Nanobody variants against a bacterial glycogen-binding domain protein

The target is a bacterial AMP-activated protein kinase glycogen-binding domain-containing protein.

Target sequence: MSATAVKRKRVKFELNADEDNTVYVAGSFNDWNPKKNKLKFKDGIFATSVLLPRGRYEYKFVVNDTWCVDPDCEEWAPNEMGSLNSIKTVE

Starting nanobody, numbered sequentially along the chain: QVQLVESGGGMVQPGGSLRLSCAASGFPFSIFAMSWVRRAPGKGPEWVSTIFADGTHTSYADSVKGRFTISRDNAKNTLYLQMNSLKPEDTALYYCATEGDPGGTMFPHWGQGTQVTVSS

Here is the predicted structure of the unmutated complex.
């Protein structure tokens, strides 16, 4: 019997934006699919959770079909065009 | 819809200064990082600078570092580029832009641009 379960943590993505927006998160964890992980507006903020193993993930929000770096992220990295991807490290 | 309108370009002698503005509408400007991109004659787009939503993190291309300053006023939905010590090689059409897709091959929205010409 091999160890088949990778420990995952519930990782929260939050964006403070007006309720009338449509918000997704895309990143290395979902093949950068801008339609796969929608944030729901609840208690004044957009949020969603994704179960992720330990690791370093790059991501961006997609707000009304426009990409944006997470304005509250503590870490980011440049991409090939000089734009920025947010970094989430799951410990 | 995202709308971006640049202004403030013009003709200036080497060593001069210009301040560009970009009026933004149709999206929640205050949560977006914004960029300036320029296109010199016969060349493709060149990234110039990016500023985070709250204005606390900025990044610059090596060719403009120390001479250009990006800033923003979120209350007015406006992005700025202060250009000092201008050189002939800064001659270009300057665009403000939202961020591009993660592959980095295009910006999803940019304006019509404002022309900067630096010549003797």
């Amino acid at each position: 019997m091999s160890a088949t379960a990778v420990k995952r943590k519930r990782v929260k993505f939050e964006l403070n934006a007006d309720e009338d927006n449509t918000v997704y998160v895309a990143g290395s964890f979902n093949d950068w699919n801008p339609k796969k992980n929608k944030l729901k507006f609840k208690d004044g903020i957009f949020a969603t959770s994704v179960l992720l193993p330990r690791g370093r993930y790059e991501y961006k929000f997609v707000v009304n079909d426009t990409w944006c770096v997470d304005p509250d992220c503590e870490e980011w990295a440049p991409n090939e065009m000089g734009s920025l991807n947010s970094i989430k490290t799951v410990e | 819809q995202v709308q971006l309108v640049e202004s403030g370009g013009g003709m200036v002698q080497p060593g001069g200064s210009l301040r560009l503005s970009c009026a933004a509408s149709g999206f929640p400007f205050s949560i977006f990082a914004m960029s300036w991109v320029r296109r010199a004659p016969g060349k493709g787009p060149e990234w110039v600078s990016t500023i985070f939503a709250d204005g606390t993190h900025t990044s610059y291309a090596d060719s403009v570092k120390g001479r250009f300053t990006i800033s923003r006023d979120n209350a007015k939905n406006t992005l700025y580029l202060q250009m000092n010590s201008l050189k002939p090689e800064d001659t270009a059409l300057y665009y403000c832009a939202t961020e591009g897709d993660p592959g980095g091959t295009m910006f999803p929205h940019w304006g019509q641009g404002t022309q900067v010409t630096v010549s003797s």

Every structure and binding outcome here comes from computational prediction, and none is measured.

Binder His57, in CDR2, rests against target Trp76. Before histidine 57 to methionine goes on the order sheet, is it expected to hurt binding?

Prediction: Yes, binding suffers badly, and the starting design remains the parent sequence. The variant has no reliable placement on the target. A flat ring may suit the tryptophan surface better than a flexible chain does.

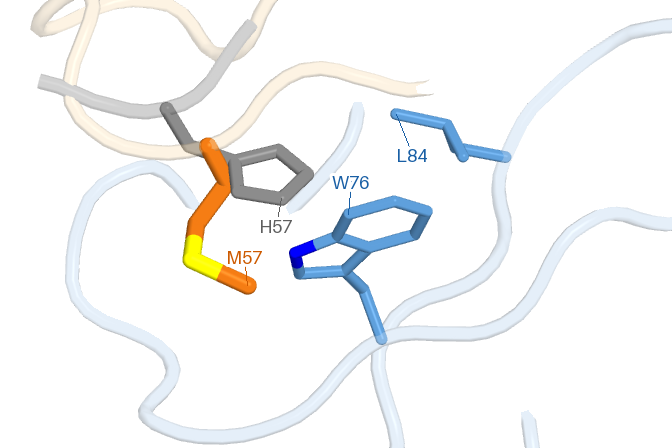
Histidine 57 to methionine near target Trp76 and Leu84, with the old side chain gray, the new one orange and target residues blue. Dashes in these pictures mark polar contacts in a single prediction; a bond that most other predictions lack is treated as absent in the text.

In the binder's CDR3, Asp101 lies against target Trp67, while Pro108 has no consistent contact. Does aspartate 101 to proline, with proline 108 to glutamine, improve modelled binding?

Prediction: Yes, a large improvement, and both mutations enter the parent sequence. Pro101 keeps the Trp67 contact, and Gln108 meets target Thr66 and hydrogen bonds to the backbone of target Asp65 and Trp67. Among other shifts, binder Glu99 trades a backbone hydrogen bond at target Val69 for one at Leu84. Glutamine offers hydrogen bond donors that proline lacks, and Pro101 may stiffen the loop, but their contributions cannot be separated.

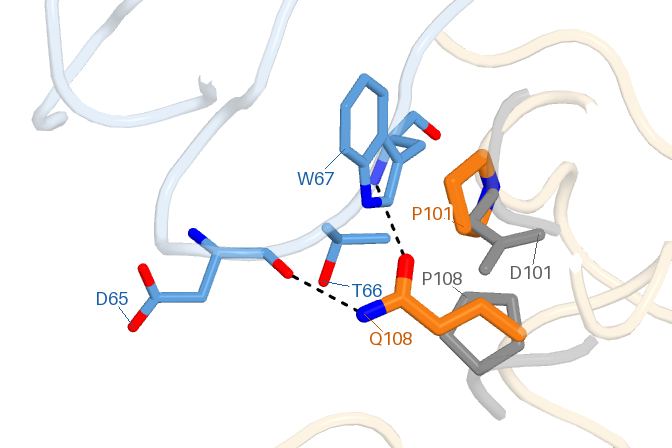
Aspartate 101 to proline and proline 108 to glutamine, with target Asp65, Thr66 and Trp67.

Binder Ala53 only grazes target Pro71, as binder Phe107 does target Met81. Would alanine 53 to glycine plus phenylalanine 107 to aspartate be a gain or a loss?

Prediction: A large loss. Gly53 has no lasting contact, and Asp107 just brushes target Trp67. Some contacts form elsewhere, but binder Gly100 and Gln108 lose their hydrogen bonds to target Lys60 and Asp65, respectively. Added flexibility or the new charge may unsettle the loops.

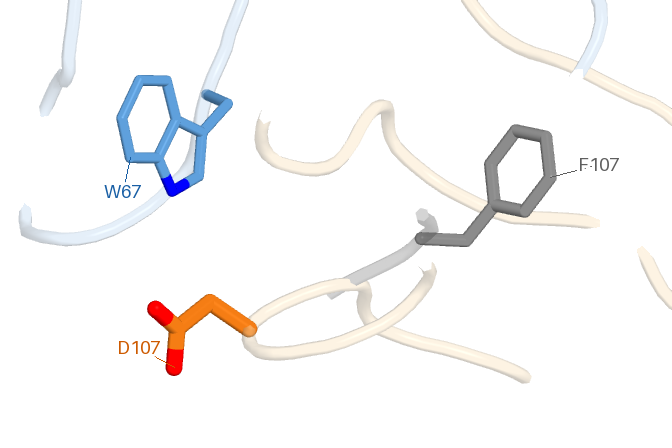
Phenylalanine 107 to aspartate beside target Trp67, with the old binder laid onto the new pose.

Binder Glu99 forms a salt bridge with target Lys60, touches target Val69, and hydrogen bonds to target Ser83 and the Leu84 backbone. Is glutamate 99 to tryptophan bad news?

Prediction: Yes, binding suffers severely, and no convincing complex emerges. Tryptophan is bulky and has no carboxylate, so it probably can neither pair with the lysine nor sustain the surrounding hydrogen bonds.

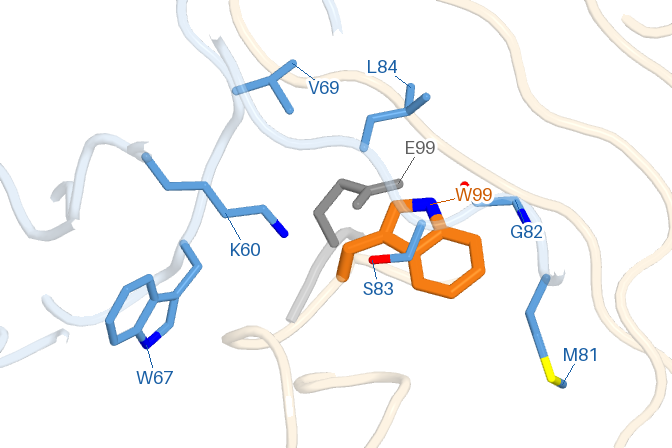
Glutamate 99 to tryptophan among target Lys60, Trp67, Val69, Ser83 and Leu84.

In CDR2, binder Phe52 covers target Val69, Trp76 and Leu84, while binder Thr56 has no regular partner. Is phenylalanine 52 to leucine, with threonine 56 to isoleucine, expected to make the binder stick better?

Prediction: No, binding stays roughly where it was, and neither mutation is kept. Leu52 still reaches Trp76 and Leu84 but not Val69, and Ile56 finds no stable contact. A smaller hydrophobic side chain seems adequate for this patch, at least in this pairing.

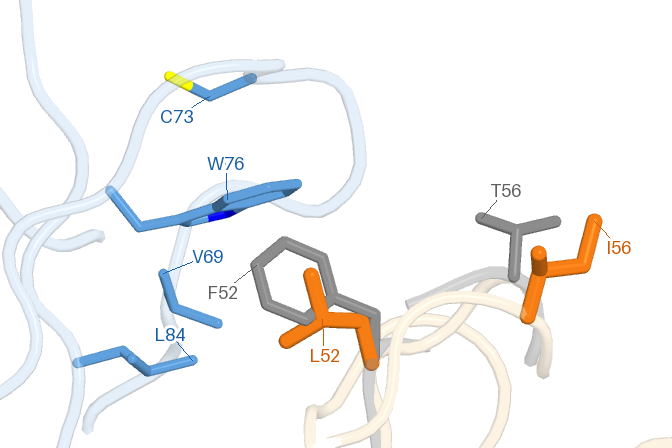
Phenylalanine 52 to leucine and threonine 56 to isoleucine, with target Val69, Cys73, Trp76 and Leu84.

Binder Pro101 sits against target Trp67. Should proline 101 to tryptophan be avoided?

Prediction: Yes, binding drops sharply, and the binder's position becomes uncertain. Aspartate and proline both fit here, so the much larger indole ring may simply lack room.

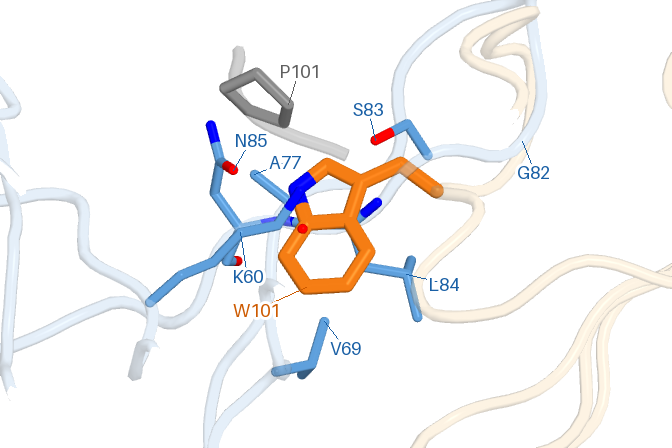
Proline 101 to tryptophan, laid onto the parent's pose, near target Lys60, Val69, Ser83, Leu84 and Asn85.

Binder Pro28, in CDR1, makes glancing contact with target Asn21 and Val63. Does proline 28 to aspartate hurt predicted binding?

Prediction: Yes, binding suffers. Asp28 lands near target Asp18, and binder Ile31 shifts from target Leu15 and Cys68 to Val63. Repulsion between the two negative charges is a plausible cause, which suggests that even a peripheral position must suit its neighbors.

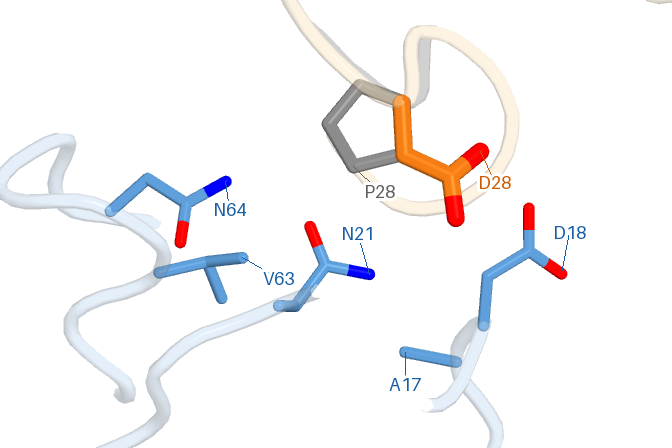
Proline 28 to aspartate near target Asp18, Asn21 and Val63.

Binder Phe32, in CDR1, lies across target Val63, Thr66 and Cys68, and binder Phe52 across target Val69, Trp76 and Leu84. Does phenylalanine 32 to leucine, with phenylalanine 52 to leucine, represent an improvement?

Prediction: No, a major regression, with no dependable bound arrangement. Leu52 is tolerated in an earlier variant, so suspicion falls on losing the broad ring at 32, although that mutation is not tested alone.

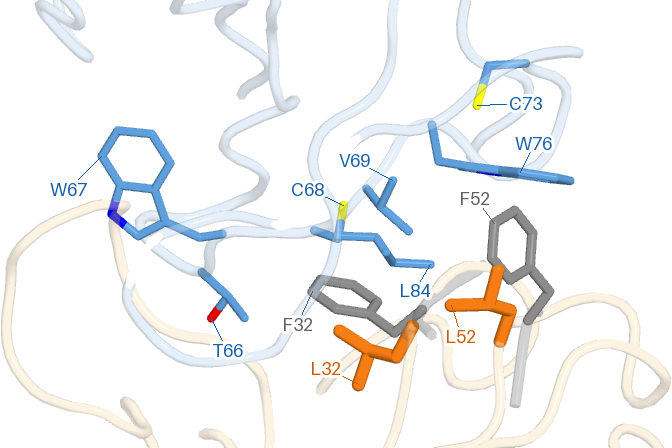
Phenylalanines 32 and 52 to leucine, with target Thr66, Cys68, Val69, Trp76 and Leu84.

Binder Phe32 covers target Val63, Thr66 and Cys68, and the backbone of binder Gly100 hydrogen bonds to target Lys60. Would phenylalanine 32 to methionine plus glycine 100 to glutamate be a gain or a loss?

Prediction: A heavy loss, and the variant cannot be placed with confidence. Glutamate near a lysine looks attractive, but the loop may need glycine's small size or backbone freedom. Methionine may equally be a poor substitute for the ring.

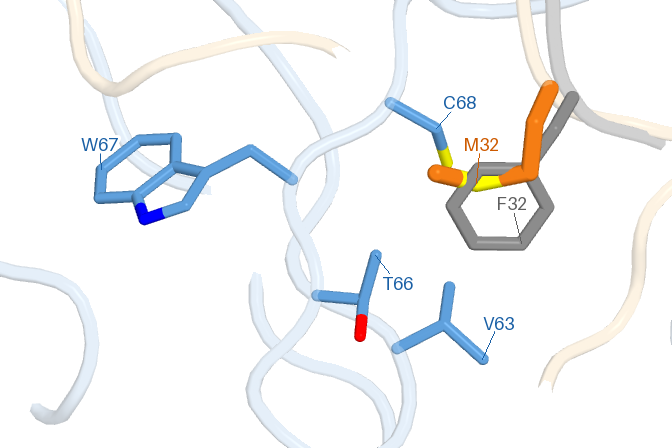
Phenylalanine 32 to methionine beside target Val63, Thr66, Trp67 and Cys68.

In CDR3, binder Thr98 skims target Thr66, and binder Pro102 leans on target Trp32. Is threonine 98 to serine, with proline 102 to serine, bad news?

Prediction: Yes, binding suffers greatly, and no well-defined complex results. Both mutations remove nonpolar surface, and losing proline may also loosen the loop. Either could be responsible.

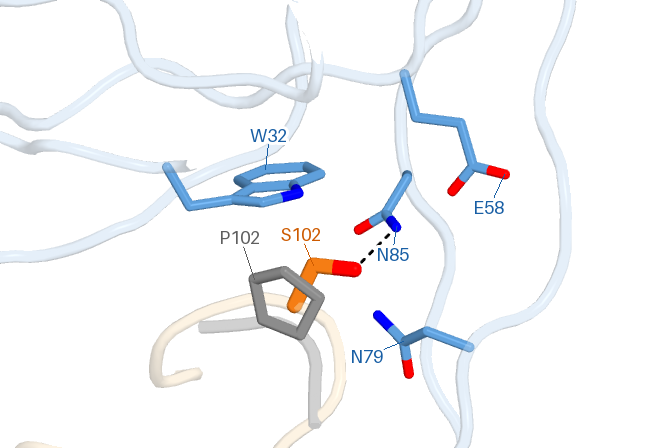
Proline 102 to serine near target Trp32, Glu58, Asn79 and Asn85.

Binder Ile31 contacts target Leu15 and Cys68, while binder Pro102 meets target Trp32. Is isoleucine 31 to threonine, with proline 102 to methionine, expected to make the binder stick better?

Prediction: No, binding becomes much worse, and the bound geometry is unresolved. Threonine may be too small and polar for its hydrophobic neighbors, or methionine may fail to hold the loop's shape.

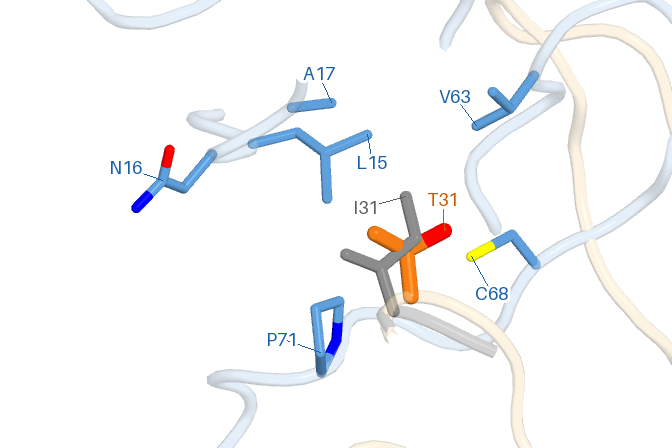
Isoleucine 31 to threonine, laid onto the parent's pose, near target Leu15, Val63 and Cys68.

Binder Met106, in CDR3, has no persistent contact with the target. Should methionine 106 to glycine be avoided?

Prediction: No, it boosts binding and joins the parent sequence. The Gly106 backbone hydrogen bonds to target Ser83, although binder Ile31 slips off target Leu15 and Cys68, and binder Glu99 off target Val69. Glycine probably lets the loop bend so that its main chain can reach the target.

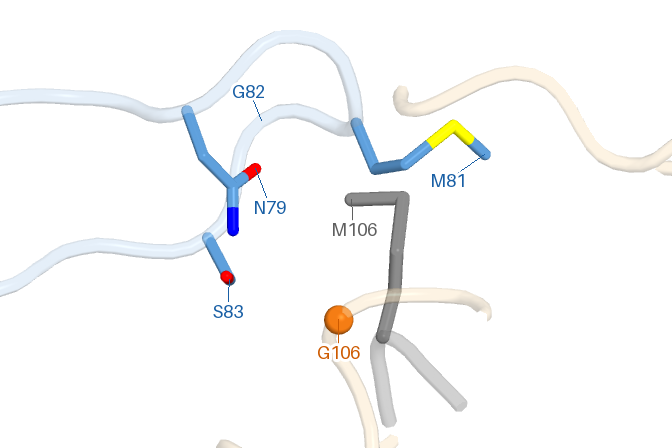
Methionine 106 to glycine beside target Asn79, Met81, Gly82 and Ser83.

Binder Pro102 rests on target Trp32, and binder Thr105 lightly touches target Met81. Before ordering proline 102 to arginine with threonine 105 to leucine, should one expect weaker binding?

Prediction: Yes, binding suffers. Arg102 still meets Trp32, and Leu105 still only grazes Met81, so the contacts do not explain the decline.

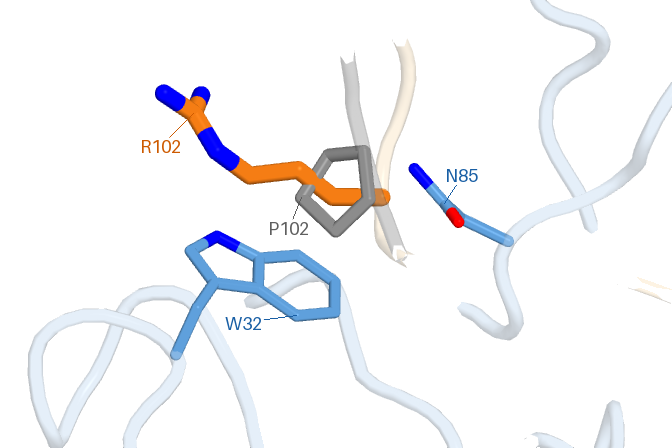
Proline 102 to arginine with target Trp32 and Asn85.

Binder His57 lies against target Trp76, and binder Gly104, in CDR3, just reaches target Met81. Does histidine 57 to tyrosine, with glycine 104 to lysine, represent an improvement?

Prediction: Yes, binding improves, and both mutations pass into the parent sequence. Tyr57 spans target Trp76 and Leu84, binder Ile31 regains target Leu15, and Lys104 has no settled contact. The larger aromatic ring plausibly covers the hydrophobic patch more fully, though an indirect contribution from lysine cannot be excluded.

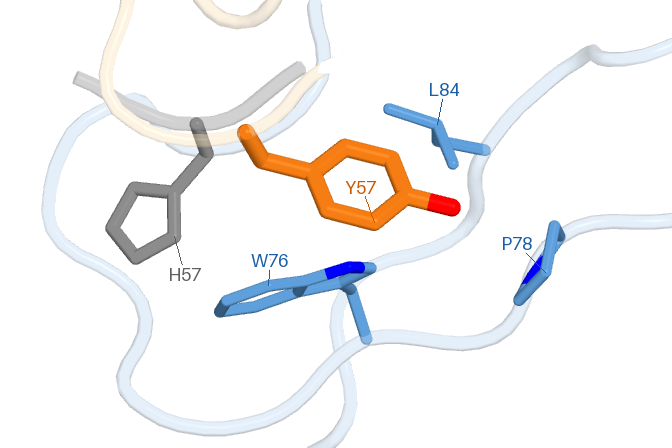
Histidine 57 to tyrosine with target Trp76, Pro78 and Leu84.

Binder Tyr57 covers target Trp76 and Leu84, and binder Pro102 now nestles among target Trp32, Lys60 and Trp67. Would tyrosine 57 to isoleucine plus proline 102 to valine be a gain or a loss?

Prediction: A large loss. Ile57 retains only Trp76, and Val102 only Trp32. Both replacements are hydrophobic, so shape appears to matter at one or both sites, where branched chains may fit less snugly than rings.

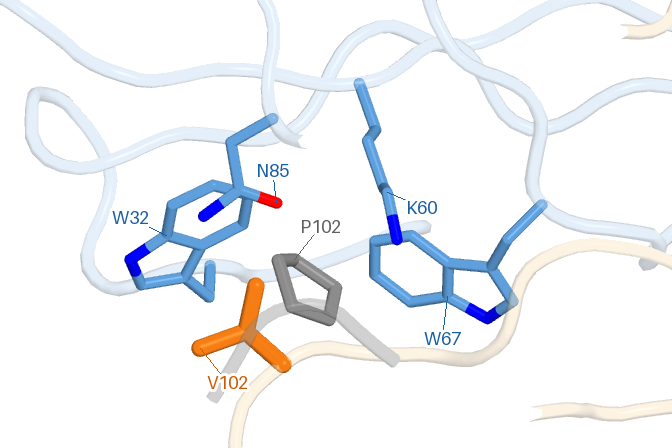
Proline 102 to valine among target Trp32, Lys60, Trp67 and Asn85.

Binder Thr50, in CDR2, touches target Leu84 and hydrogen bonds to the target's Gly82 backbone. Binder Gln108 touches target Thr66 and bonds to the backbone on either side of it. Is threonine 50 to glutamine, with glutamine 108 to threonine, bad news?

Prediction: Yes, binding falls steeply, leaving no trustworthy model of the complex. Both positions stay polar, but hydrogen bonds depend on reach: glutamine may be too long at 50, or threonine too short at 108.

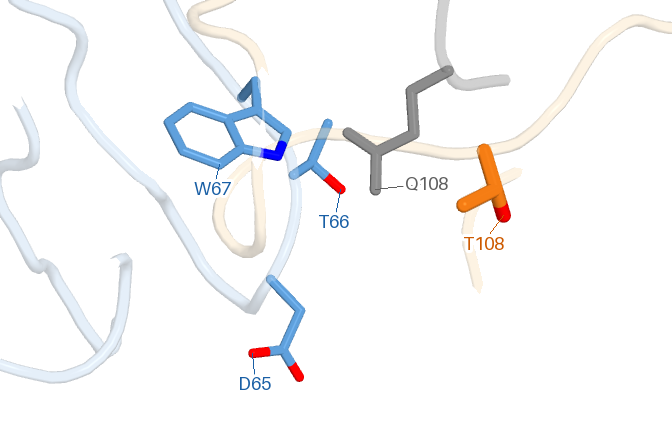
Glutamine 108 to threonine, laid onto the parent's pose, beside target Asp65, Thr66 and Trp67.

Binder Phe52 now contacts target Val69, Cys73, Trp76 and Leu84. Is phenylalanine 52 to glycine expected to make the binder stick better?

Prediction: No, it makes binding worse. Gly52 holds none of those contacts, though binder Ala53 settles against target Pro71. Unlike leucine, glycine has no side chain to cover the hydrophobic patch, which likely explains the loss.

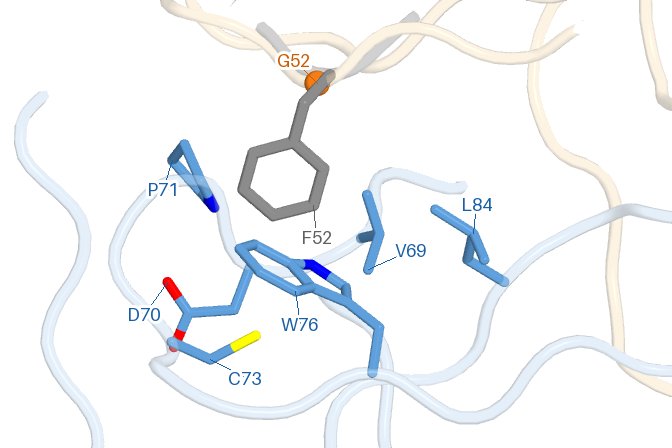
Phenylalanine 52 to glycine with target Val69, Pro71, Cys73, Trp76 and Leu84.

The best design overall carries histidine 57 to tyrosine, aspartate 101 to proline, glycine 104 to lysine, methionine 106 to glycine and proline 108 to glutamine. It is predicted to bind far better than the start, with a confidently modelled interface.

Final sequence: QVQLVESGGGMVQPGGSLRLSCAASGFPFSIFAMSWVRRAPGKGPEWVSTIFADGTYTSYADSVKGRFTISRDNAKNTLYLQMNSLKPEDTALYYCATEGPPGKTGFQHWGQGTQVTVSS

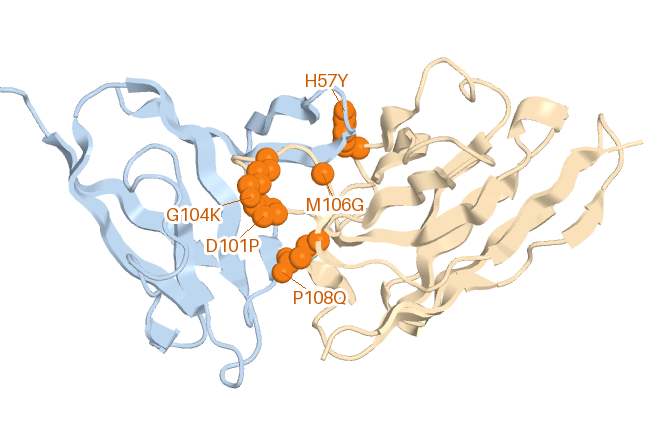
The final complex, with the target pale blue, the binder pale orange and side chains that differ from the start as orange spheres.

What does this target want from a binder? The predictions favor hydrophobic cover on two patches. Target Trp76 and Leu84 suit an aromatic ring at binder position 57, with tyrosine in the best design, and phenylalanine or perhaps leucine at 52. Target Leu15, Val63, Thr66 and Cys68 suit binder Ile31 and Phe32, though that evidence comes from paired mutations.

They also favor precisely placed polar groups: binder Glu99 and the Gly100 backbone facing target Lys60, binder Gln108 reaching the backbone of target Asp65 and Trp67, and binder Thr50 reaching that of target Gly82. In the binder's CDR3, compact prolines at 101 and 102 suit target Trp67 and Trp32, and glycine is preferred to methionine at 106.

The predictions argue against tryptophan at binder position 99 or 101, a negative charge near target Asp18, a nonaromatic residue at binder position 32 or 57, and removing the side chain at 52. Binder Pro102 also looks worth keeping, since every variant that replaces it fares worse, though each carries a second mutation.